The target is a DUF3850 domain-containing protein; the sequence shown may be one domain of it.

Target sequence: MPKIHDLKILPTYFDDVAKGRKTFELRFDDRGYFEGDLLLLREWENGTYTGRRVVVKVTYILKGFDGLKDGWVILSIKRVKGGLK

Starting antibody, heavy and light variable domains, each numbered sequentially: VH: QVQLPESGPRLVKPSETLSLTCSVSGESVSNDDNEWTWIRQHPGKGLEWIGNIQSSGKTNYSPSLKTRLTISIDTSKNQFYLRLNSATAADTAVYYCARTDFNFTAGSSGGGDRVVWGQGTTVTVSS VL: DIVMTQSPLSLPVTPGEPASISCRSSQSVVADFGFSDLDWYLQKPGQSPQLLIYLNEFLISGVPDRFSGSGSGTYFTLKISRVEAEDVGVYYCMQSYVGYKTFGQGTKVEIK

Co-folded model of the target and the binder:
Amino acid sequence: MPKIHDLKILPTYFDDVAKGRKTFELRFDDRGYFEGDLLLLREWENGTYTGRRVVVKVTYILKGFDGLKDGWVILSIKRVKGGLK
Amino acid sequence: QVQLPESGPRLVKPSETLSLTCSVSGESVSNDDNEWTWIRQHPGKGLEWIGNIQSSGKTNYSPSLKTRLTISIDTSKNQFYLRLNSATAADTAVYYCARTDFNFTAGSSGGGDRVVWGQGTTVTVSS
Amino acid sequence: DIVMTQSPLSLPVTPGEPASISCRSSQSVVADFGFSDLDWYLQKPGQSPQLLIYLNEFLISGVPDRFSGSGSGTYFTLKISRVEAEDVGVYYCMQSYVGYKTFGQGTKVEIK
Repeated sequence: MPKIHDLKILPTYFDDVAKGRKTFELRFDDRGYFEGDLLLLREWENGTYTGRRVVVKVTYILKGFDGLKDGWVILSIKRVKGGLK
Repeated sequence: QVQLPESGPRLVKPSETLSLTCSVSGESVSNDDNEWTWIRQHPGKGLEWIGNIQSSGKTNYSPSLKTRLTISIDTSKNQFYLRLNSATAADTAVYYCARTDFNFTAGSSGGGDRVVWGQGTTVTVSS
Repeated sequence: DIVMTQSPLSLPVTPGEPASISCRSSQSVVADFGFSDLDWYLQKPGQSPQLLIYLNEFLISGVPDRFSGSGSGTYFTLKISRVEAEDVGVYYCMQSYVGYKTFGQGTKVEIK
């Protein structure tokens, strides 16, 4: 069963993900991300969760690449367009 | 780990203000990953959500209580508070404070607790 | 205001048998991304409540897989595939679709 990870996202990136323009997330992998996992991206601005949210599915993970600091990953993401059943 | 004992007067007279303190240990109330929440349970009845506060001071209140309700936070004391003005017998309940973690993973092998509850404190509103 | 209505309010059960609790919201609590802002809590006798199910579908760590949530829109069901004695208590659904939250009235589950 896939996990769902609640994560902060700044308003500019939130808009780009919600529009489908931004199709990746650069994150420190303190969660144990797997392909098929969900990210619940919660908009956060000036110390406050605004209430806006978007869910994306992790479709690919780049890790262990020389250009990335150890422990950092790039998650390819796709917006969820309805239930994931 | 995170603990949230509630404290305050156990008896409140009608028309007076019901005031409670949640003293947080094991985590800072200034942690911007969290919401700090008050919930109550009337005798022999179910749970009622009262309201919450984020470390920024932003609040959300139950529509039925919002005209009498103030929730506040003191980061220097690591506490957050409930004030409910013009108490009536209908405010008699067990009051819980709680923490919601927004830096959370749910699923088969997910991490820590999304919601941690206090032990609850009984407040009686009576003449 | 969003009202959450549970049925039944009292549910006597026999250990080993399935149990089902329904929860209806006065308006849709389905977020734009298709998950429902509907959580399930259990309050065991003498204890503080505990979260069981997040967004109708995700079990909280340590919750047995005999628990599941289903439904969408305005109608939701908590199922226990095989009730155990430790499952007694009061079950609540809660909407988190809007800024304020709303619990259902609770369903008291007890043996026999």

The structures and the effects on binding described here are all computed by a structural model; they are plausible predictions, and none has been verified by measurement.

Q: Kindly let me know what you would expect heavy Asp33 to Val to do to the strength of binding, if anything.

A: It is predicted to weaken it greatly, so the starting antibody remains the best design so far. Asp33 sits in the first heavy-chain loop, CDR-H1, where its negative charge forms a salt bridge with the target's Lys8. Valine has no charge to offer that lysine, which probably matters here. The model finds no dependable placement for this variant, so its new contacts can't be read.

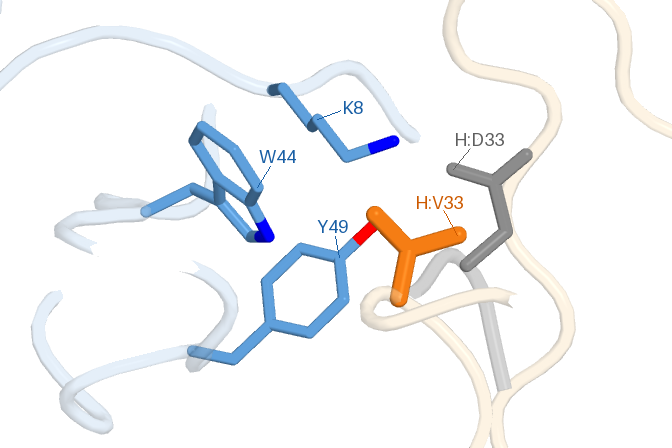
Heavy Asp33 to Val, laid onto the earlier design's pose, with the old side chain in gray, the new one in orange and the target's Lys8, Trp44 and Tyr49 in blue. Each close-up shows one of several predicted models, with close polar atoms joined by dashes; only those that persist from model to model count as bonds in the text.

Q: Could I trouble you to assess whether heavy Gln54 to Thr turns this binder into a better or a worse binder?

A: A much worse binder, by prediction; the starting antibody is still the best design so far. Gln54, in CDR-H2, rests against the target's Thr48 and Tyr49, and its side chain hydrogen-bonds to the backbone of Tyr49. Threonine is also polar but shorter, so it may not reach as well. Again the model gives no pose that can be trusted, and the loss of these contacts is inferred rather than seen.

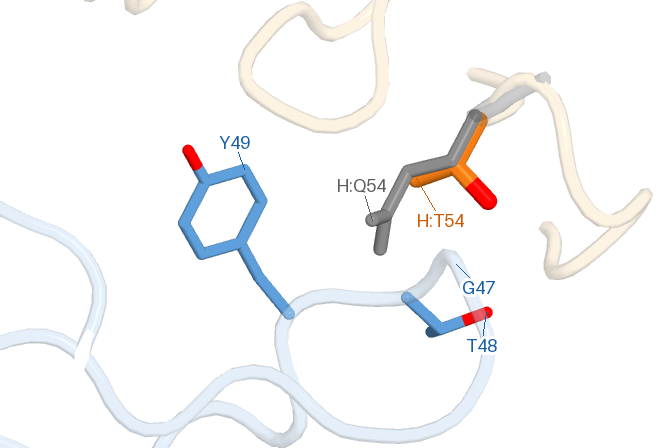
Heavy Gln54 to Thr, laid onto the earlier design's pose, with the target's Gly47, Thr48 and Tyr49.

Q: I am working through a panel of designs and would really appreciate your view: does heavy Ser109 to Phe make the binder stick better to the target?

A: No, predicted binding stays roughly where it was, and the replacement is not carried forward. Ser109 lies in the long CDR-H3 loop and only grazes the target's Lys3. The phenylalanine finds no lasting contact of its own. A large aromatic side chain probably adds little where it has no partner on the target.

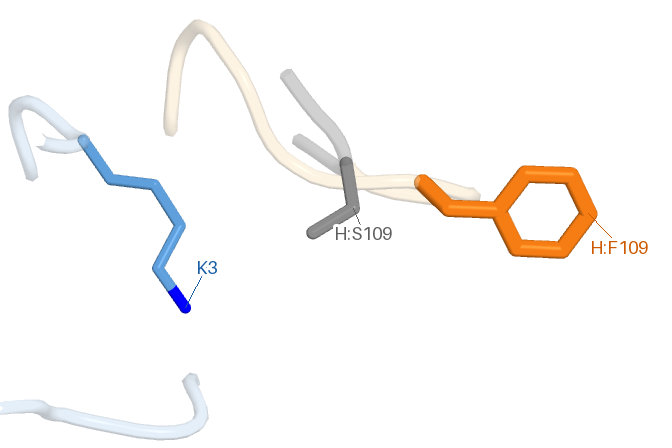
Heavy Ser109 to Phe, with the target's Lys3.

Q: Is the heavy Lys58 to Leu variant worth pursuing for binding?

A: No, it is predicted to bind far worse, and the best design so far keeps its lysine. Lys58, in CDR-H2, lies against the target's Thr48, and its side chain hydrogen-bonds to the backbone of Tyr49. Leucine could still offer a greasy surface but can't make that hydrogen bond, a likely reason for the drop. The variant's own pose is too uncertain to show what leucine does instead.

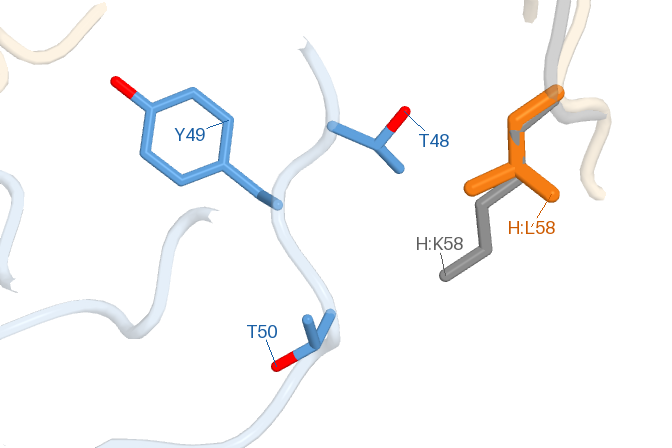
Heavy Lys58 to Leu, laid onto the earlier design's pose, with the target's Thr48, Tyr49 and Thr50.

Q: Is binding to the target diminished in the heavy Asp32 to Phe variant?

A: Yes, and the predicted loss is large; the best design so far is unchanged. Asp32 neighbors Asp33 in CDR-H1. It too forms a salt bridge with the target's Lys8, and it also packs against Trp44. Phenylalanine might suit the tryptophan, but it is neutral and leaves the lysine without this partner. That probably counts against it, although no reliable pose emerges to confirm the detail.

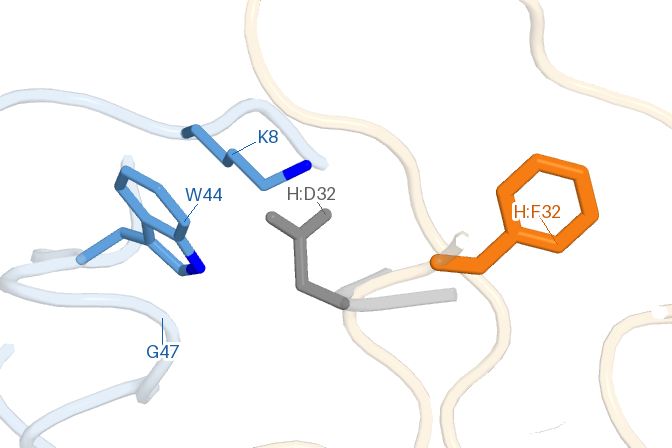
Heavy Asp32 to Phe, laid onto the earlier design's pose, with the target's Lys8, Trp44 and Gly47.

Q: Identify the impact of heavy Asp33 to Phe on the binding strength of this binder.

A: Predicted binding strength decreases sharply, and the replacement is dropped. This is the position where valine also fares badly. Asp33 pairs with the target's Lys8, and phenylalanine, though much larger than valine, is just as uncharged. That two such different side chains both do poorly suggests that the negative charge is what counts. Here too, the modelled placement is not dependable.

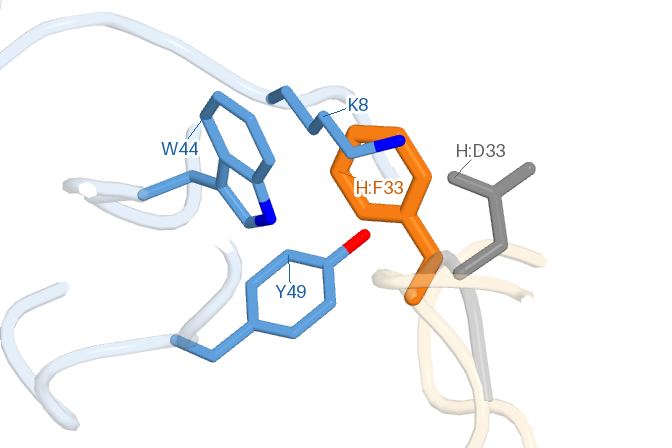
Heavy Asp33 to Phe, laid onto the earlier design's pose, with the target's Lys8, Trp44 and Tyr49.

Q: Kindly let me know what you would expect light Gly34 to Leu to do to the strength of binding, if anything.

A: It is predicted to weaken it, so the starting antibody stays the best design so far. Gly34, in the light chain's CDR-L1, has only slight contact with the target's Gly82 and Gly83. Leucine does settle against Gly82, but the neighboring light Phe33 loses its packing on Val55. The added bulk may disturb the loop, costing more than it brings.

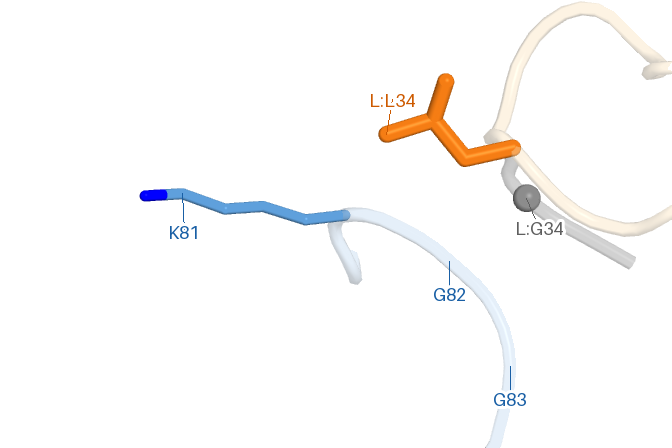
Light Gly34 to Leu, with the target's Lys81, Gly82 and Gly83.

Q: Could I trouble you to assess whether heavy Gly111 to His turns this binder into a better or a worse binder?

A: A better binder, by prediction, and it becomes the best design so far. Gly111, in CDR-H3, has no lasting contact with the target. Histidine packs against the target's Arg31, so a position that was idle now takes part. Its flat, polar ring plausibly makes a reasonable neighbor for the arginine.

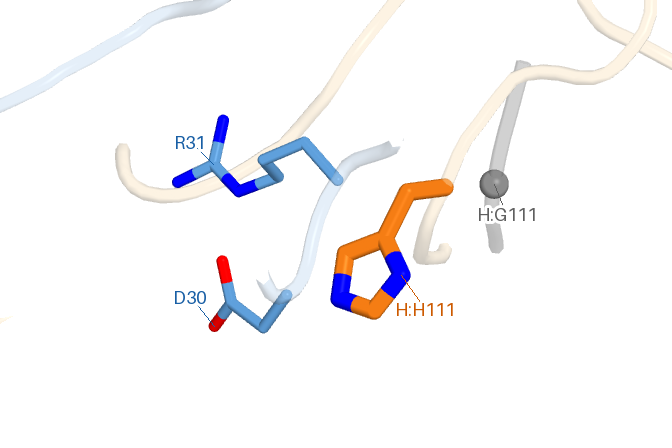
Heavy Gly111 to His, with the target's Asp30 and Arg31.

Q: I am working through a panel of designs and would really appreciate your view: does light Phe33 to Asp make the binder stick better to the target?

A: Yes, it is predicted to improve binding, and this variant, which also carries heavy His111, is the new best design so far. In CDR-L1, Phe33 packs on the target's Leu40, Arg53 and Val55. Aspartate gives up that greasy contact but forms salt bridges with Arg53 and Arg79, a likely gain on so basic a patch. Other contacts shift as well: heavy Asp32 gains packing on Gly47, while heavy His111 loses its hold on Arg31.

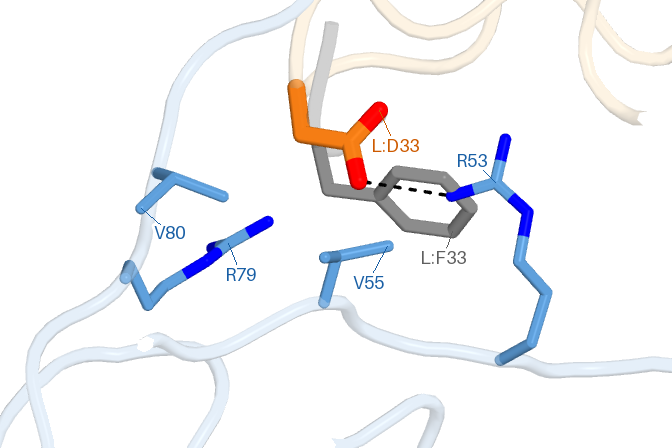
Light Phe33 to Asp, the old binder laid onto the new pose, with the target's Arg53, Val55, Arg79 and Val80.

Q: Is the heavy Ala106 to Trp variant worth pursuing for binding?

A: No, it is predicted to bind worse, and alanine stays in the best design so far. Ala106, in CDR-H3, shares a backbone-to-backbone hydrogen bond with the target's Ile4. Tryptophan keeps that bond and adds packing on Ile4, so the local picture looks improved. Elsewhere, though, heavy Asp32 loses its packing on Gly47, and light Tyr54 loses its own on Ile4. The big side chain may be crowding its surroundings.

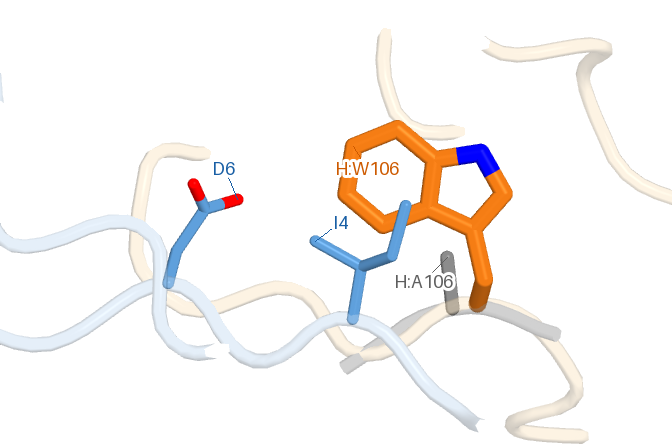
Heavy Ala106 to Trp, with the target's Ile4 and Asp6.

Q: Is binding to the target diminished in the heavy Ser56 to Glu variant?

A: Yes, it is predicted to be diminished, and serine is retained. Ser56, in CDR-H2, hydrogen-bonds to the target's Thr48. Glutamate still does so, and it packs on Gly47 and Thr48 too. Against that, heavy Gln54 loses its packing on Tyr49 and heavy Asp32 its packing on Gly47. The larger, charged side chain possibly displaces better-placed neighbors, but the contacts don't settle the matter.

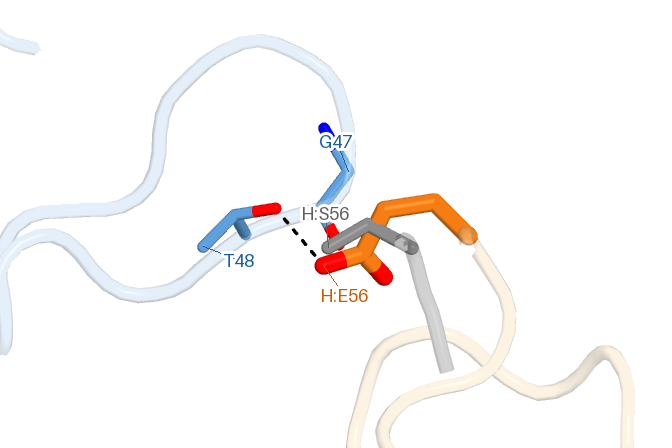
Heavy Ser56 to Glu, with the target's Gly47 and Thr48.

Q: Identify the impact of heavy Asp32 to Tyr on the binding strength of this binder.

A: Predicted binding strength decreases greatly, and the best design so far keeps its aspartate. This time there is a pose to read. Tyrosine still packs on the target's Trp44 and Gly47, as aspartate does, but the salt bridge with Lys8 is gone. Phenylalanine does badly here as well, so an aromatic ring probably can't stand in for the negative charge. Heavy Gln54 also loses its packing on Tyr49, which may add to the harm.

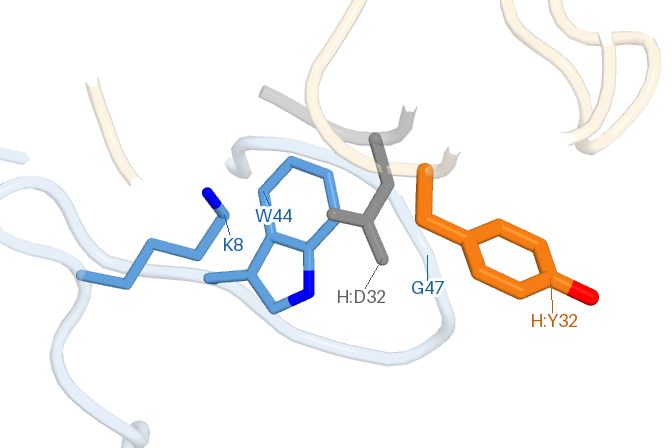
Heavy Asp32 to Tyr, with the target's Lys8, Trp44 and Gly47.

Q: Kindly let me know what you would expect heavy Ser108 to Trp to do to the strength of binding, if anything.

A: It is predicted to weaken it, so the replacement goes no further. Ser108, in CDR-H3, makes only passing contact with the target's Lys3, and tryptophan does no better. Further off, light Tyr54 gains a hydrogen bond to Arg42, while light Glu57 no longer packs on Gly82. These small exchanges don't clearly explain the result.

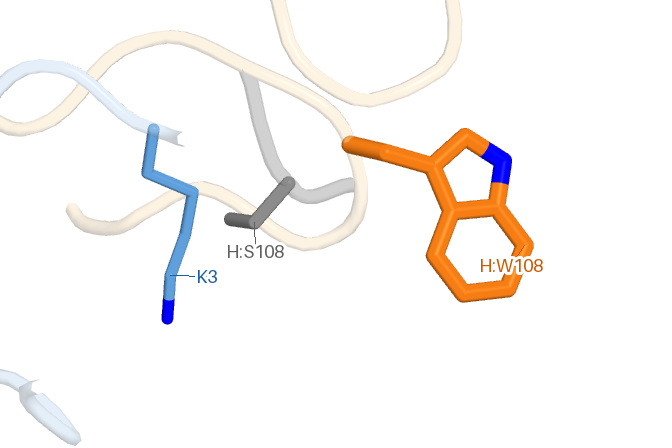
Heavy Ser108 to Trp, with the target's Lys3.

Q: Could I trouble you to assess whether heavy Phe102 to Gln turns this binder into a better or a worse binder?

A: Neither; it is predicted to stay comparable, and phenylalanine remains in the best design so far. Phe102, in CDR-H3, packs on the target's Arg42 and Tyr49. Glutamine keeps only the contact with Tyr49. Heavy Arg114 loses its salt bridge with Asp6, yet heavy His111 regains its packing on Arg31. Gains and losses perhaps roughly cancel.

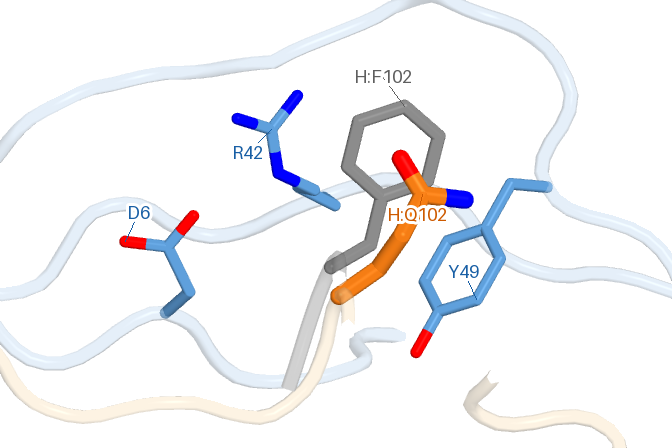
Heavy Phe102 to Gln, with the target's Asp6, Arg42 and Tyr49.

Q: I am working through a panel of designs and would really appreciate your view: does light Phe35 to Thr make the binder stick better to the target?

A: No, it is predicted to make binding worse, and the replacement is set aside. Phe35, in CDR-L1, spreads over the target's Val55, Val80, Lys81 and Gly82. Threonine gains a hydrogen bond to Arg53 but packs only on Val55. The smaller side chain probably covers too little of this surface. Across the interface, heavy Asp32 also loses its salt bridge with Lys8.

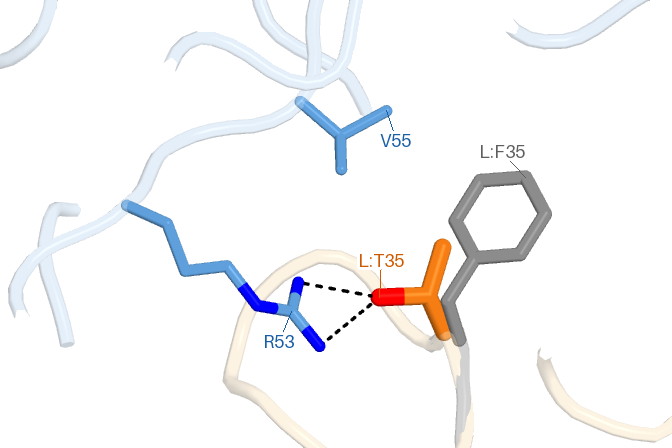
Light Phe35 to Thr, the old binder laid onto the new pose, with the target's Arg53 and Val55.

Q: Is the light Asp32 to Val variant worth pursuing for binding?

A: Yes, it is predicted to bind better, and it becomes the best design so far, on top of heavy His111 and light Asp33. Asp32, in CDR-L1, forms a salt bridge with the target's Arg79; valine gives that up, though its backbone hydrogen-bonds to the same arginine. Meanwhile light Asp33 packs on Val54 and hydrogen-bonds to the backbone of Val55, and light Glu57 forms a salt bridge with Lys81. Removing one of two adjacent negative charges may ease repulsion between them, but that is only an inference.

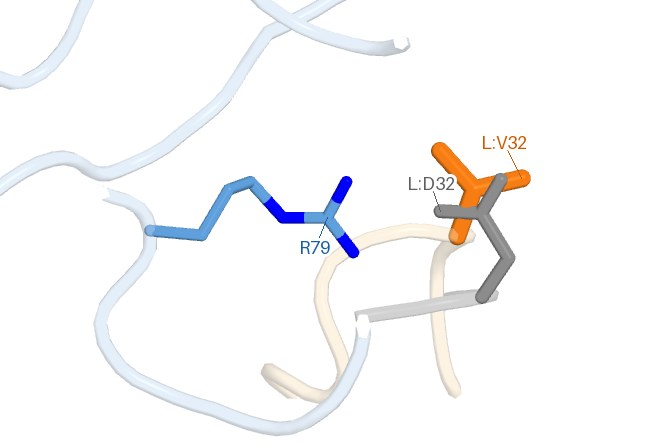
Light Asp32 to Val, with the target's Arg79.

Q: Is binding to the target diminished in the light Ala31 to Thr variant?

A: No, it is predicted to be undiminished, but it is not enhanced either, so alanine stays. Ala31, in CDR-L1, has only a faint contact with the target's Arg53. Threonine adds a hydrogen bond to that arginine. Since Arg53 already has acidic partners in the light chain, one more polar contact may bring little.

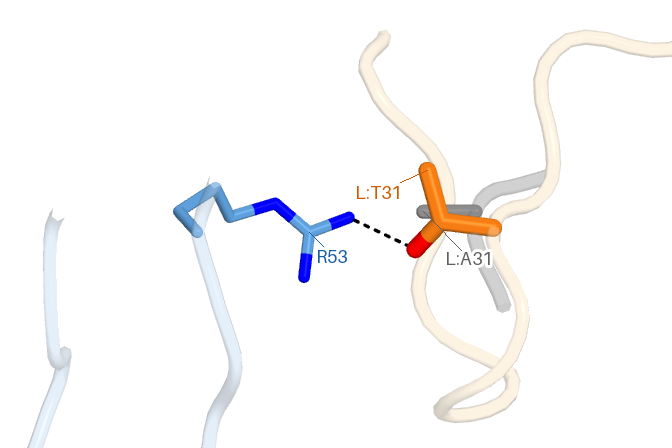
Light Ala31 to Thr, with the target's Arg53.

Q: Identify the impact of heavy Ala106 to Leu on the binding strength of this binder.

A: Predicted binding strength is essentially unaffected, and the best design so far stands. In this design Ala106 hardly meets the target, touching only Lys3. Leucine packs on Ile4 and shares a backbone-to-backbone hydrogen bond with it, yet these contacts bring no predicted gain. Leucine is at least tolerated where the bulkier tryptophan, tried in an earlier background, is not.

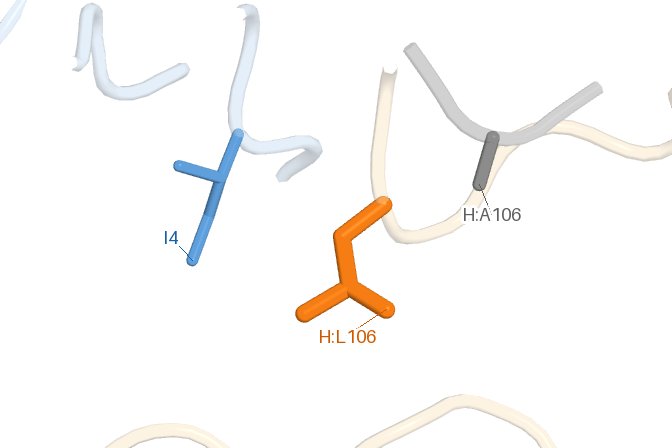
Heavy Ala106 to Leu, with the target's Ile4.

The overall best design therefore carries three replacements, heavy Gly111 to His, light Phe33 to Asp and light Asp32 to Val, and is predicted to bind far better than the starting antibody.

Final design: VH: QVQLPESGPRLVKPSETLSLTCSVSGESVSNDDNEWTWIRQHPGKGLEWIGNIQSSGKTNYSPSLKTRLTISIDTSKNQFYLRLNSATAADTAVYYCARTDFNFTAGSSGHGDRVVWGQGTTVTVSS VL: DIVMTQSPLSLPVTPGEPASISCRSSQSVVAVDGFSDLDWYLQKPGQSPQLLIYLNEFLISGVPDRFSGSGSGTYFTLKISRVEAEDVGVYYCMQSYVGYKTFGQGTKVEIK

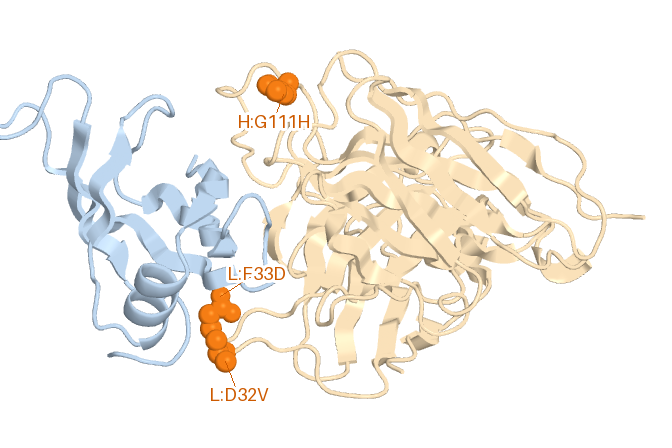
The whole final complex, with the target in pale blue, the binder in pale orange and the side chains that differ from the start as orange spheres.

What does this target want from a binder? The predictions favor, first, negative charge facing its Lys8. Heavy Asp32 and Asp33 both supply it, and every neutral replacement tried at either position costs a great deal. Next to them, heavy Gln54 and Lys58 hold the stretch around Thr48 and Tyr49 with side chains that are long and able to hydrogen-bond; the shorter threonine and the greasy leucine both do badly there. At heavy 56, small serine is favored over glutamate.

On the light chain, the basic patch around Arg53 favors aspartate at position 33, while valine is favored over a second aspartate at 32. Because other contacts move in both variants, the reasons remain uncertain. Phe35 is worth keeping for its broad greasy contact, and Gly34 for its small size.

In CDR-H3, histidine is favored over glycine at 111, although its contact with Arg31 comes and goes. Tryptophan is best avoided at 106 and 108. Heavy 102, heavy 109 and light 31 each tolerate the one replacement tried, and heavy 106 accepts leucine, so these positions offer freedom more than predicted gain. The broader lesson is that an added contact is not always an added benefit: several variants gain one beside the replacement and are still predicted to bind no better, or worse.